The starting design is an 87-residue helical minibinder that sits against the gamma subunit of a bacterial dissimilatory-type sulfite reductase.

Target sequence: MPTLAVEGRSLELNEEGFLVVPETWDDAVAVALAKQEEQLEALTEEHWTVIRFIRQHFLDNQAAPMVRAVCKGTGVPLKRIYELFPSGPAKGACKLAGLPKPDGCV

Starting binder sequence: GPPTPEEEAEIQRFEKFFQKDMREIMRNESKQYKKNPKLKGYKVDPDKVARMSPKEFMEFMEKVFEESKEYLREVEEEDARAARAAQ

Folding the sequences together gives this model.
């Protein structure tokens, strides 16, 4: 069973690296996910701009934002999102924002 | 100067990954858009998208992004008016 160790906590991840209980997310969890699941040693201010936009949208709507809405709302171009999050907006940025696995096919 | 062979190979790997990832994202987003008819142009037949060439898909994406700009701008303006009215 995959887990994430964060400040003395052991949090459960699914087999794709997504946080099982989204409510346990905080900034320290995002940093730990970045290191363990995406091999990002640090999160820059530009990373946080995208992550916090996605997280807030999720809290407000109980759903991931559309990728177009992320680009528009953050001012970060789509291809720049892939540079910041090599696994992309869904499997990378949303994962680091502590969203559940994206809705859709299994 | 022009990209080295290693840089060119990395660009091509990125474009292949980008195409695959964005096709999956667009497919999943089109399912959500069935529930919200205001998102015209987001209705995407997954089988049609899967059959698009890379060039066709990029042109399709550009069209979808361009067509949605006005909608997103209108939503932002409505949200701003609602926020001011609630003050």

Binder helix 1 supplies most of the interface. Its Phe14, Phe17, Phe18, Asp21 and Met22 gather around target Tyr82, while its Ile25 and Glu29 lie against target Val67. From helix 2, binder Tyr42 reaches target Met66 and Arg68, and helix 4 covers target Arg68, Lys72 and Leu78.

All structures and binding outcomes here are computer predictions, not measurements. Each mutant is made from and compared with the best design so far, called the baseline. Mutations always refer to the binder.

## Mutant 1: Gly41→Pro/Tyr42→Leu

Gly41→Pro/Tyr42→Leu, in helix 2, is predicted to strengthen binding. Tyr42 rests against target Met66 and Arg68 and hydrogen-bonds to the arginine; leucine keeps only the arginine packing. Pro41 just grazes that arginine, which gains a hydrogen bond with the backbone of binder Lys40. Binder Lys69 now meets target Lys72, while binder Tyr33 and Val64 lose their contacts. Proline may stiffen this segment, but the two mutations' effects cannot be separated. Both enter the baseline.

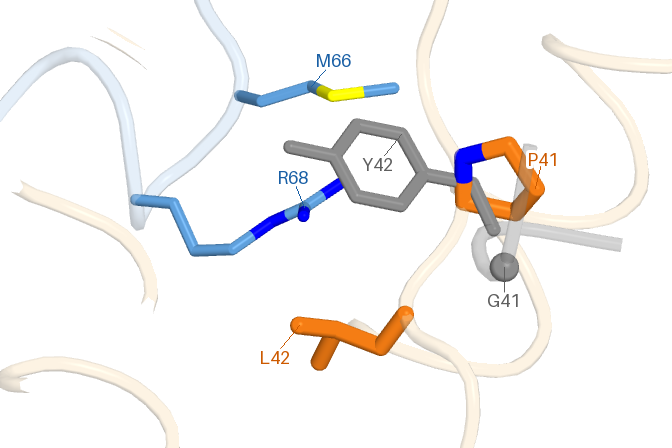
Gly41→Pro/Tyr42→Leu beside target Met66 and Arg68, with old side chains gray, new ones orange and target residues blue. Throughout, dashed lines are the polar contacts of just the one model drawn; the text follows the consensus of the predictions, so the two can differ.

## Mutant 2: Phe65→Tyr

Phe65→Tyr, in helix 4, scores far below the baseline. Phe65 nestles among target Val67, Arg68, Cys71 and Leu78, whereas the mutant cannot be placed with confidence. Tyrosine adds only a hydroxyl, suggesting that this largely nonpolar patch lacks either room or a hydrogen-bond partner for it.

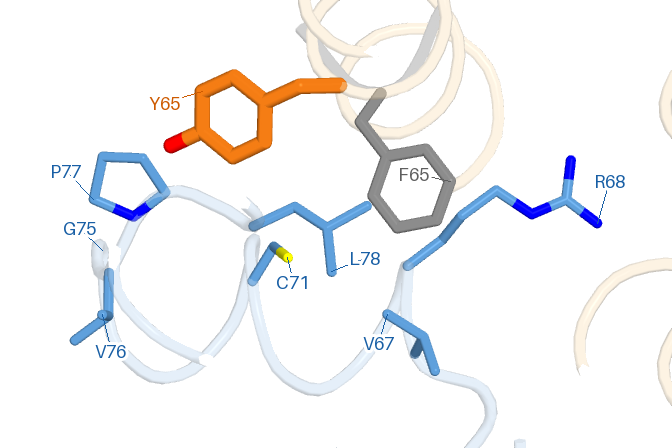
Phe65→Tyr among target Val67, Arg68, Cys71 and Leu78.

## Mutant 3: Gln32→His/Phe65→Tyr

Gln32→His/Phe65→Tyr is a much poorer predicted binder, with no reliable bound arrangement. Gln32, in helix 1, has no steady target contact to lose. The tyrosine alone is enough to cause a large drop, and histidine does not rescue it.

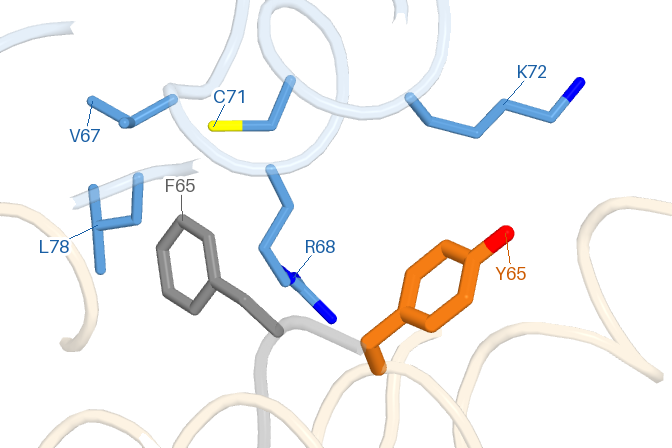
Phe65→Tyr laid onto the earlier design's pose, near target Val67, Cys71 and Leu78.

## Mutant 4: Asp21→Glu

Asp21→Glu, in helix 1, is predicted to weaken binding greatly. Aspartate lies against target Tyr82 and hydrogen-bonds to it; with glutamate, the binder's position becomes uncertain. The charge is unchanged, so the extra methylene probably carries the carboxylate beyond its best geometry.

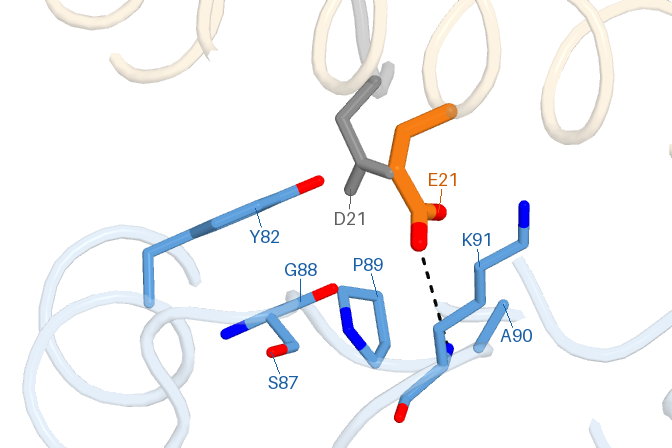
Asp21→Glu beside target Tyr82, Ser87 and Pro89.

## Mutant 5: Leu72→Phe

Leu72→Phe, in helix 4, scores about level with the baseline and is not kept. Leucine touches target Arg68 and Lys72, but phenylalanine meets only the lysine, and binder Ile25 loses touch with target Ala90. A large nonpolar ring seems an adequate substitute along the lysine's hydrocarbon stem.

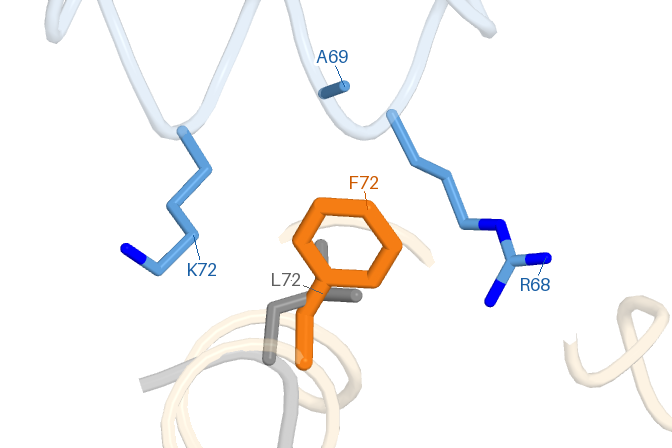
Leu72→Phe near target Arg68, Ala69 and Lys72.

## Mutant 6: Ile25→Leu/Leu72→Ala

Ile25→Leu/Leu72→Ala is expected to be a far weaker binder and yields no trustworthy complex. Ile25, in helix 1, fits against target Val67, Pro89 and Ala90, and leucine's different branching may spoil that fit. Alanine, meanwhile, offers little surface to target Arg68 and Lys72. Either mutation, or both, could be responsible.

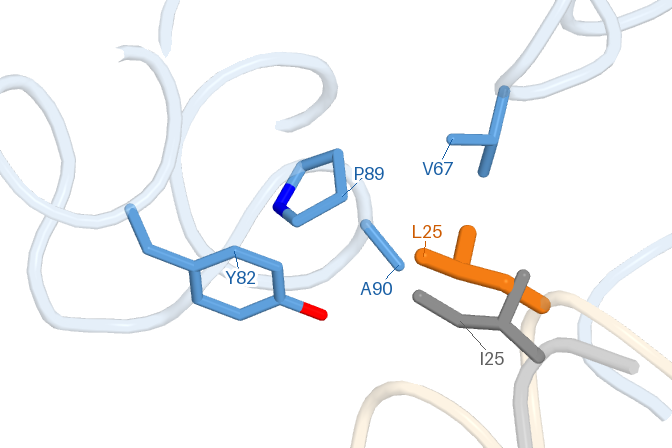
Ile25→Leu among target Val67, Tyr82, Pro89 and Ala90.

## Mutant 7: Phe17→Val/Phe65→Tyr

With Phe17→Val/Phe65→Tyr, the design scores far below the baseline and its placement is unresolved. Phe17, in helix 1, covers target Tyr82 and Ser87, which the shorter valine may struggle to reach. Because the tyrosine causes a large drop by itself, valine's own effect remains unknown.

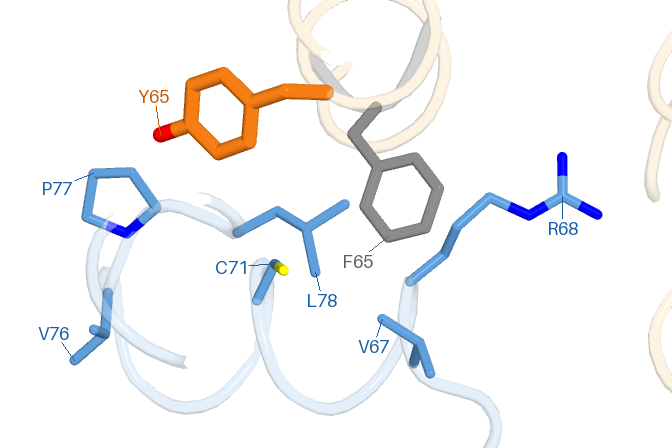
Phe65→Tyr beside target Val67, Cys71, Val76 and Leu78.

## Mutant 8: Leu72→Ser

Leu72→Ser is predicted to weaken binding sharply. Serine still touches target Lys72 but misses target Arg68. That lysine also loses its packing with binder Lys69 and its salt bridge with binder Glu76. Since phenylalanine gives up the arginine contact at no evident cost, the likelier problem is that a small polar residue cannot support the cluster around the lysine.

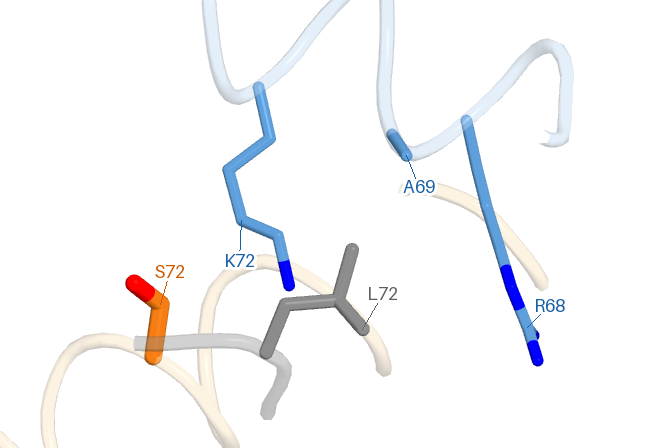
Leu72→Ser facing target Arg68, Ala69 and Lys72.

## Mutant 9: Phe17→Thr

Phe17→Thr gives a much poorer predicted binder that cannot be reliably positioned. This time the change at position 17 stands alone. Threonine is small and partly polar, so it probably cannot replace the broad ring surface lying against target Tyr82 and Ser87.

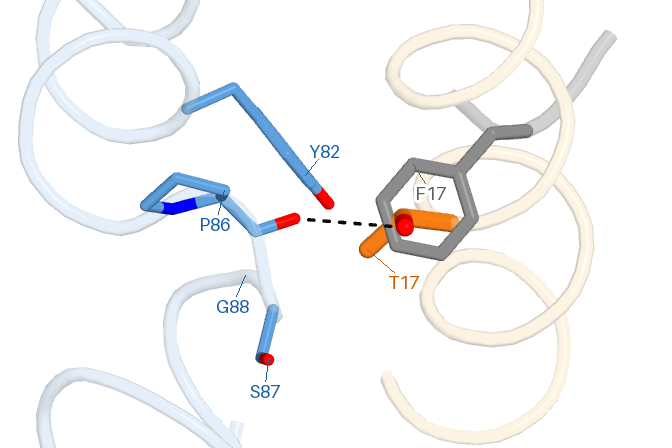
Phe17→Thr near target Tyr82, Pro86 and Ser87.

## Mutant 10: Glu29→Leu/Leu39→Met

Glu29→Leu/Leu39→Met, spanning helices 1 and 2, scores far below the baseline, without a dependable binding mode. Both original residues touch target Met66, and Glu29 also hydrogen-bonds to the backbone of target Val67. A leucine side chain cannot make that bond, a plausible cause, although the methionine may contribute.

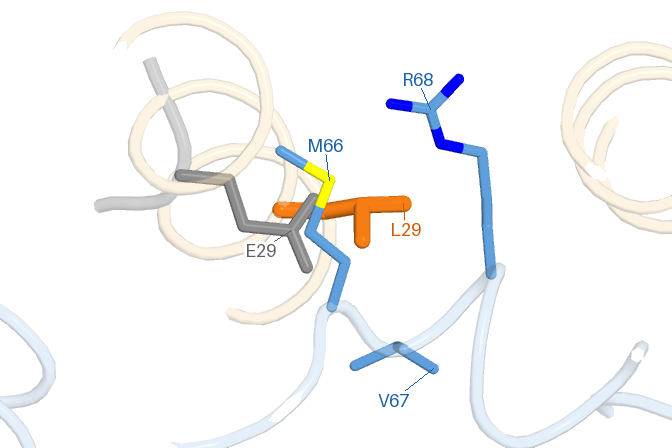
Glu29→Leu overlaid on the earlier design's pose, with target Met66, Val67 and Arg68.

## Mutant 11: Glu62→Asp

Glu62→Asp, in helix 4, is expected to make a far weaker binder, and no convincing complex emerges. Glu62 only brushes target Lys79, and aspartate keeps its charge on a shorter side chain. The contacts do not explain so large an effect.

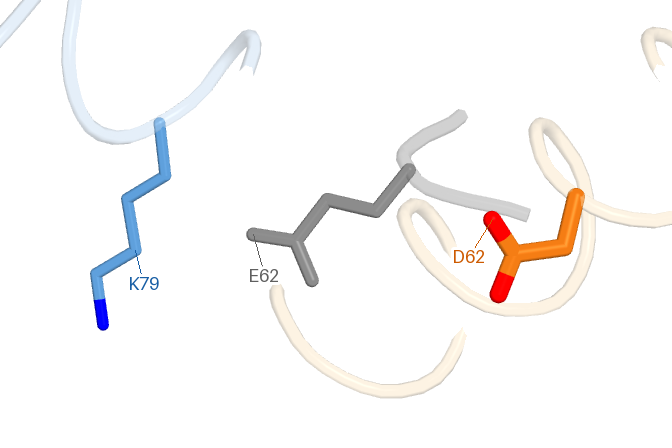
Glu62→Asp placed on the earlier design's pose, near target Lys79.

## Mutant 12: Glu29→Gln

Glu29→Gln is predicted to weaken binding greatly, leaving the bound position in doubt. Glutamine has nearly the same shape for packing against target Met66 and can still form hydrogen bonds, but it is neutral. The charged carboxylate may be the better partner for the backbone of target Val67, especially with the positive target Arg68 next door.

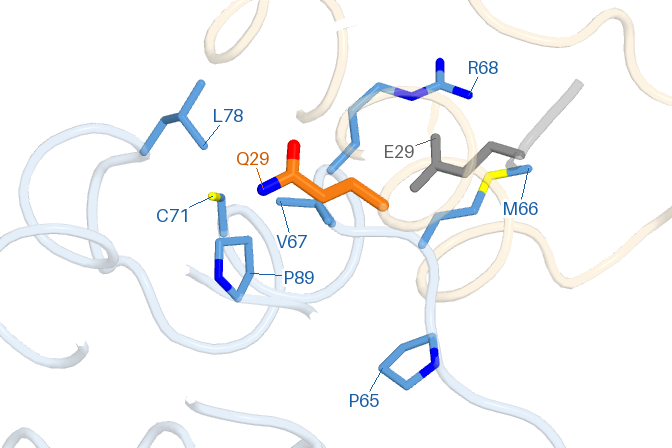
Glu29→Gln laid onto the earlier design's pose, beside target Met66, Val67 and Arg68.

## Mutant 13: Asn28→Glu/Glu29→Ile

Asn28→Glu/Glu29→Ile, in helix 1, is a far poorer predicted binder with no credible placement. Asn28 makes only glancing contact with target Val106, while isoleucine removes the group that bonds to target Val67. The result fits a need for glutamate at position 29 itself, though the neighboring mutation could carry its own cost.

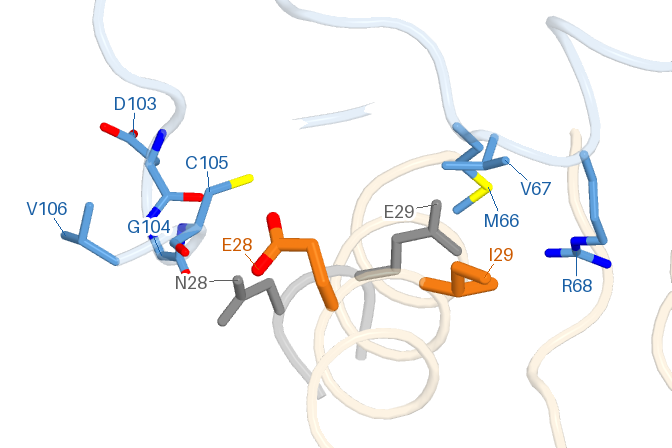
Asn28→Glu/Glu29→Ile overlaid on the earlier design's pose, with target Met66, Val67, Arg68 and Val106.

## Mutant 14: Glu24→Lys

Glu24→Lys, in helix 1, leaves predicted binding about unchanged and is not adopted. A salt bridge to target Lys91 gives way to two nearby positive charges. Elsewhere, binder Phe14 gains contact with target Glu83 and binder Glu62 engages target Lys79, while some packing against target Ala90 and Cys71 is lost. The gains may offset the losses, or the salt bridge may contribute little.

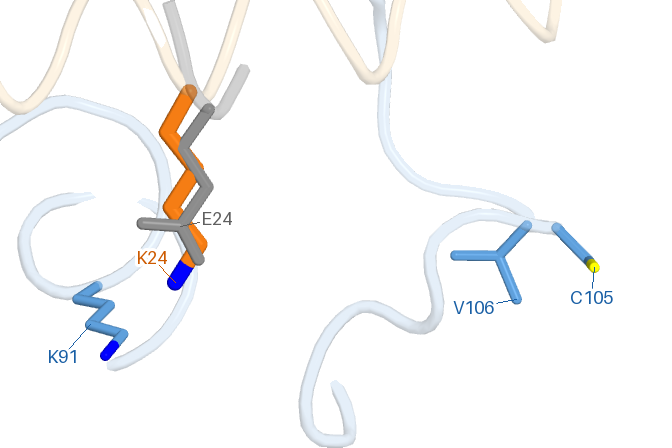
Glu24→Lys near target Lys91, Cys105 and Val106.

## Mutant 15: Asp21→Arg

Asp21→Arg scores far below the baseline and gives no well-defined complex. Arginine puts a long, positive side chain where a short acid hydrogen-bonds to target Tyr82. Together with the glutamate result, this suggests a site with little tolerance for extra length, whatever the charge.

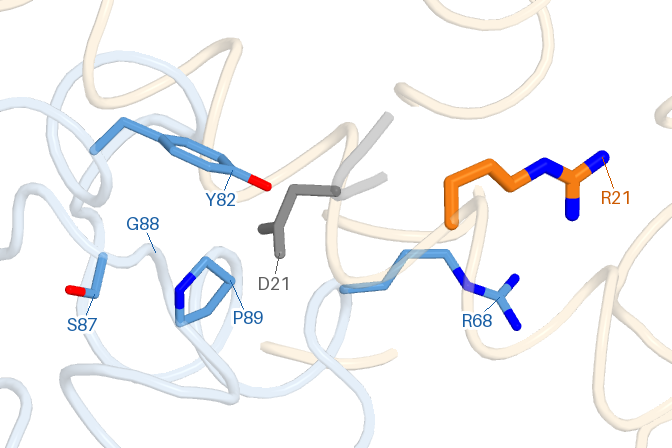
Asp21→Arg placed on the earlier design's pose, near target Tyr82, Ser87 and Pro89.

## Mutant 16: Lys43→Leu

Lys43→Leu, in the loop after helix 2, is a better predicted binder and becomes the baseline. Neither side chain steadily touches the target, so the benefit is probably indirect, perhaps through a shift in the loop. Binder Tyr33 and Leu42 now both rest against target Met66. Target Arg68 switches its hydrogen bond from the backbone of binder Lys40 to that of binder Leu42.

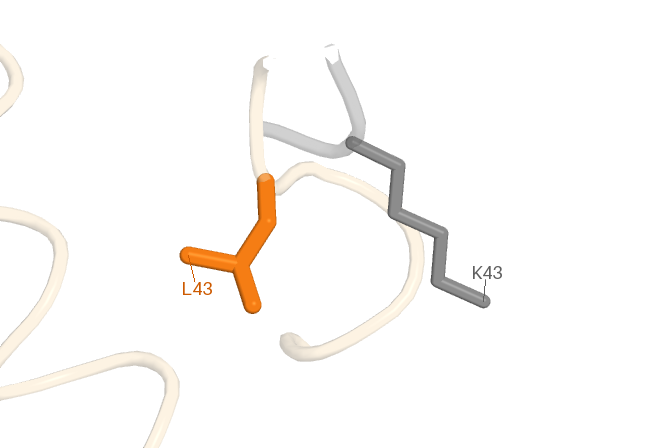
Lys43→Leu, with no target residue close enough to be drawn.

## Mutant 17: Gln32→His

Gln32→His scores about the same as the new baseline and is left out. Neither residue holds a steady target contact. Helix 1 gains packing against target Lys79, Glu83 and Val106, while binder Met22 leaves target Tyr82 and binder Leu42 leaves target Met66. The neutral result supports tyrosine as the cause of mutant 3's drop.

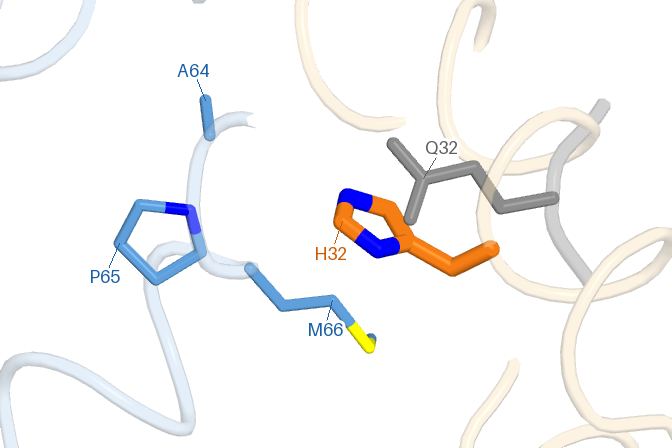
Gln32→His with target Ala64, Pro65 and Met66.

## Mutant 18: Met26→Arg/Tyr33→Phe

Met26→Arg/Tyr33→Phe, in helix 1, is expected to be a much weaker binder, and its docking is uncertain. Met26 lightly touches target Arg68, which a new arginine could repel. Tyr33 lies against target Met66 and hydrogen-bonds to target Arg68, but phenylalanine lacks its hydroxyl. Both explanations are plausible, and neither is tested alone.

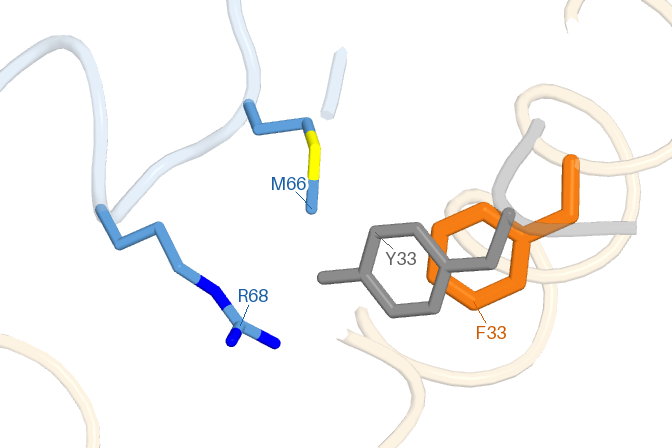
Tyr33→Phe beside target Met66 and Arg68.

## What this target wants

The best design carries Gly41→Pro/Tyr42→Leu/Lys43→Leu and is a far better predicted binder than the start, with a confidently modelled interface.

Final binder sequence: GPPTPEEEAEIQRFEKFFQKDMREIMRNESKQYKKNPKLKPLLVDPDKVARMSPKEFMEFMEKVFEESKEYLREVEEEDARAARAAQ

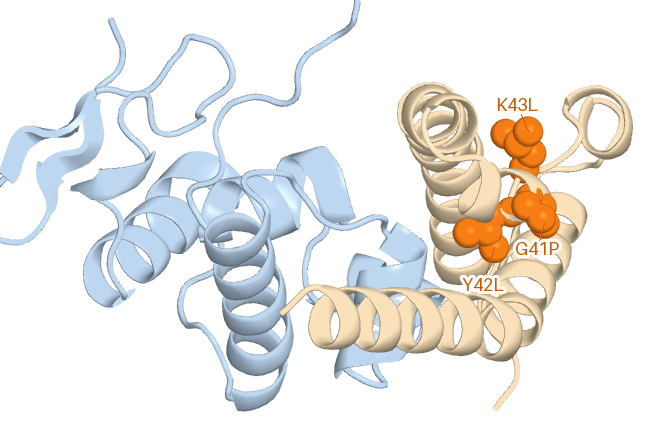
The whole final complex, with the target pale blue, the binder pale orange and side chains that differ from the start as orange spheres.

Along helix 1, the predictions favor a nonpolar cradle for target Tyr82, formed by binder Phe14, Phe17, Phe18 and Met22, with the short Asp21 supplying a hydrogen bond. They also favor binder Glu29 against the backbone of target Val67, with binder Ile25 packed nearby.

On helix 4, they favor Phe65 in the patch around target Val67, Cys71 and Leu78. A bulky nonpolar residue suits binder position 72, where it joins binder Lys69 and Glu76 around target Lys72. Near target Met66 and Arg68, the preferred binder segment is Pro41, Leu42 and Leu43, which appears to help through packing and backbone placement.

Binder positions 24 and 32 tolerate the substitutions tried. The predictions argue against a hydroxyl on ring 65, small polar residues at 17 or 72, longer side chains at 21, loss of the carboxylate at 29 and, for unclear reasons, a shorter acid at 62.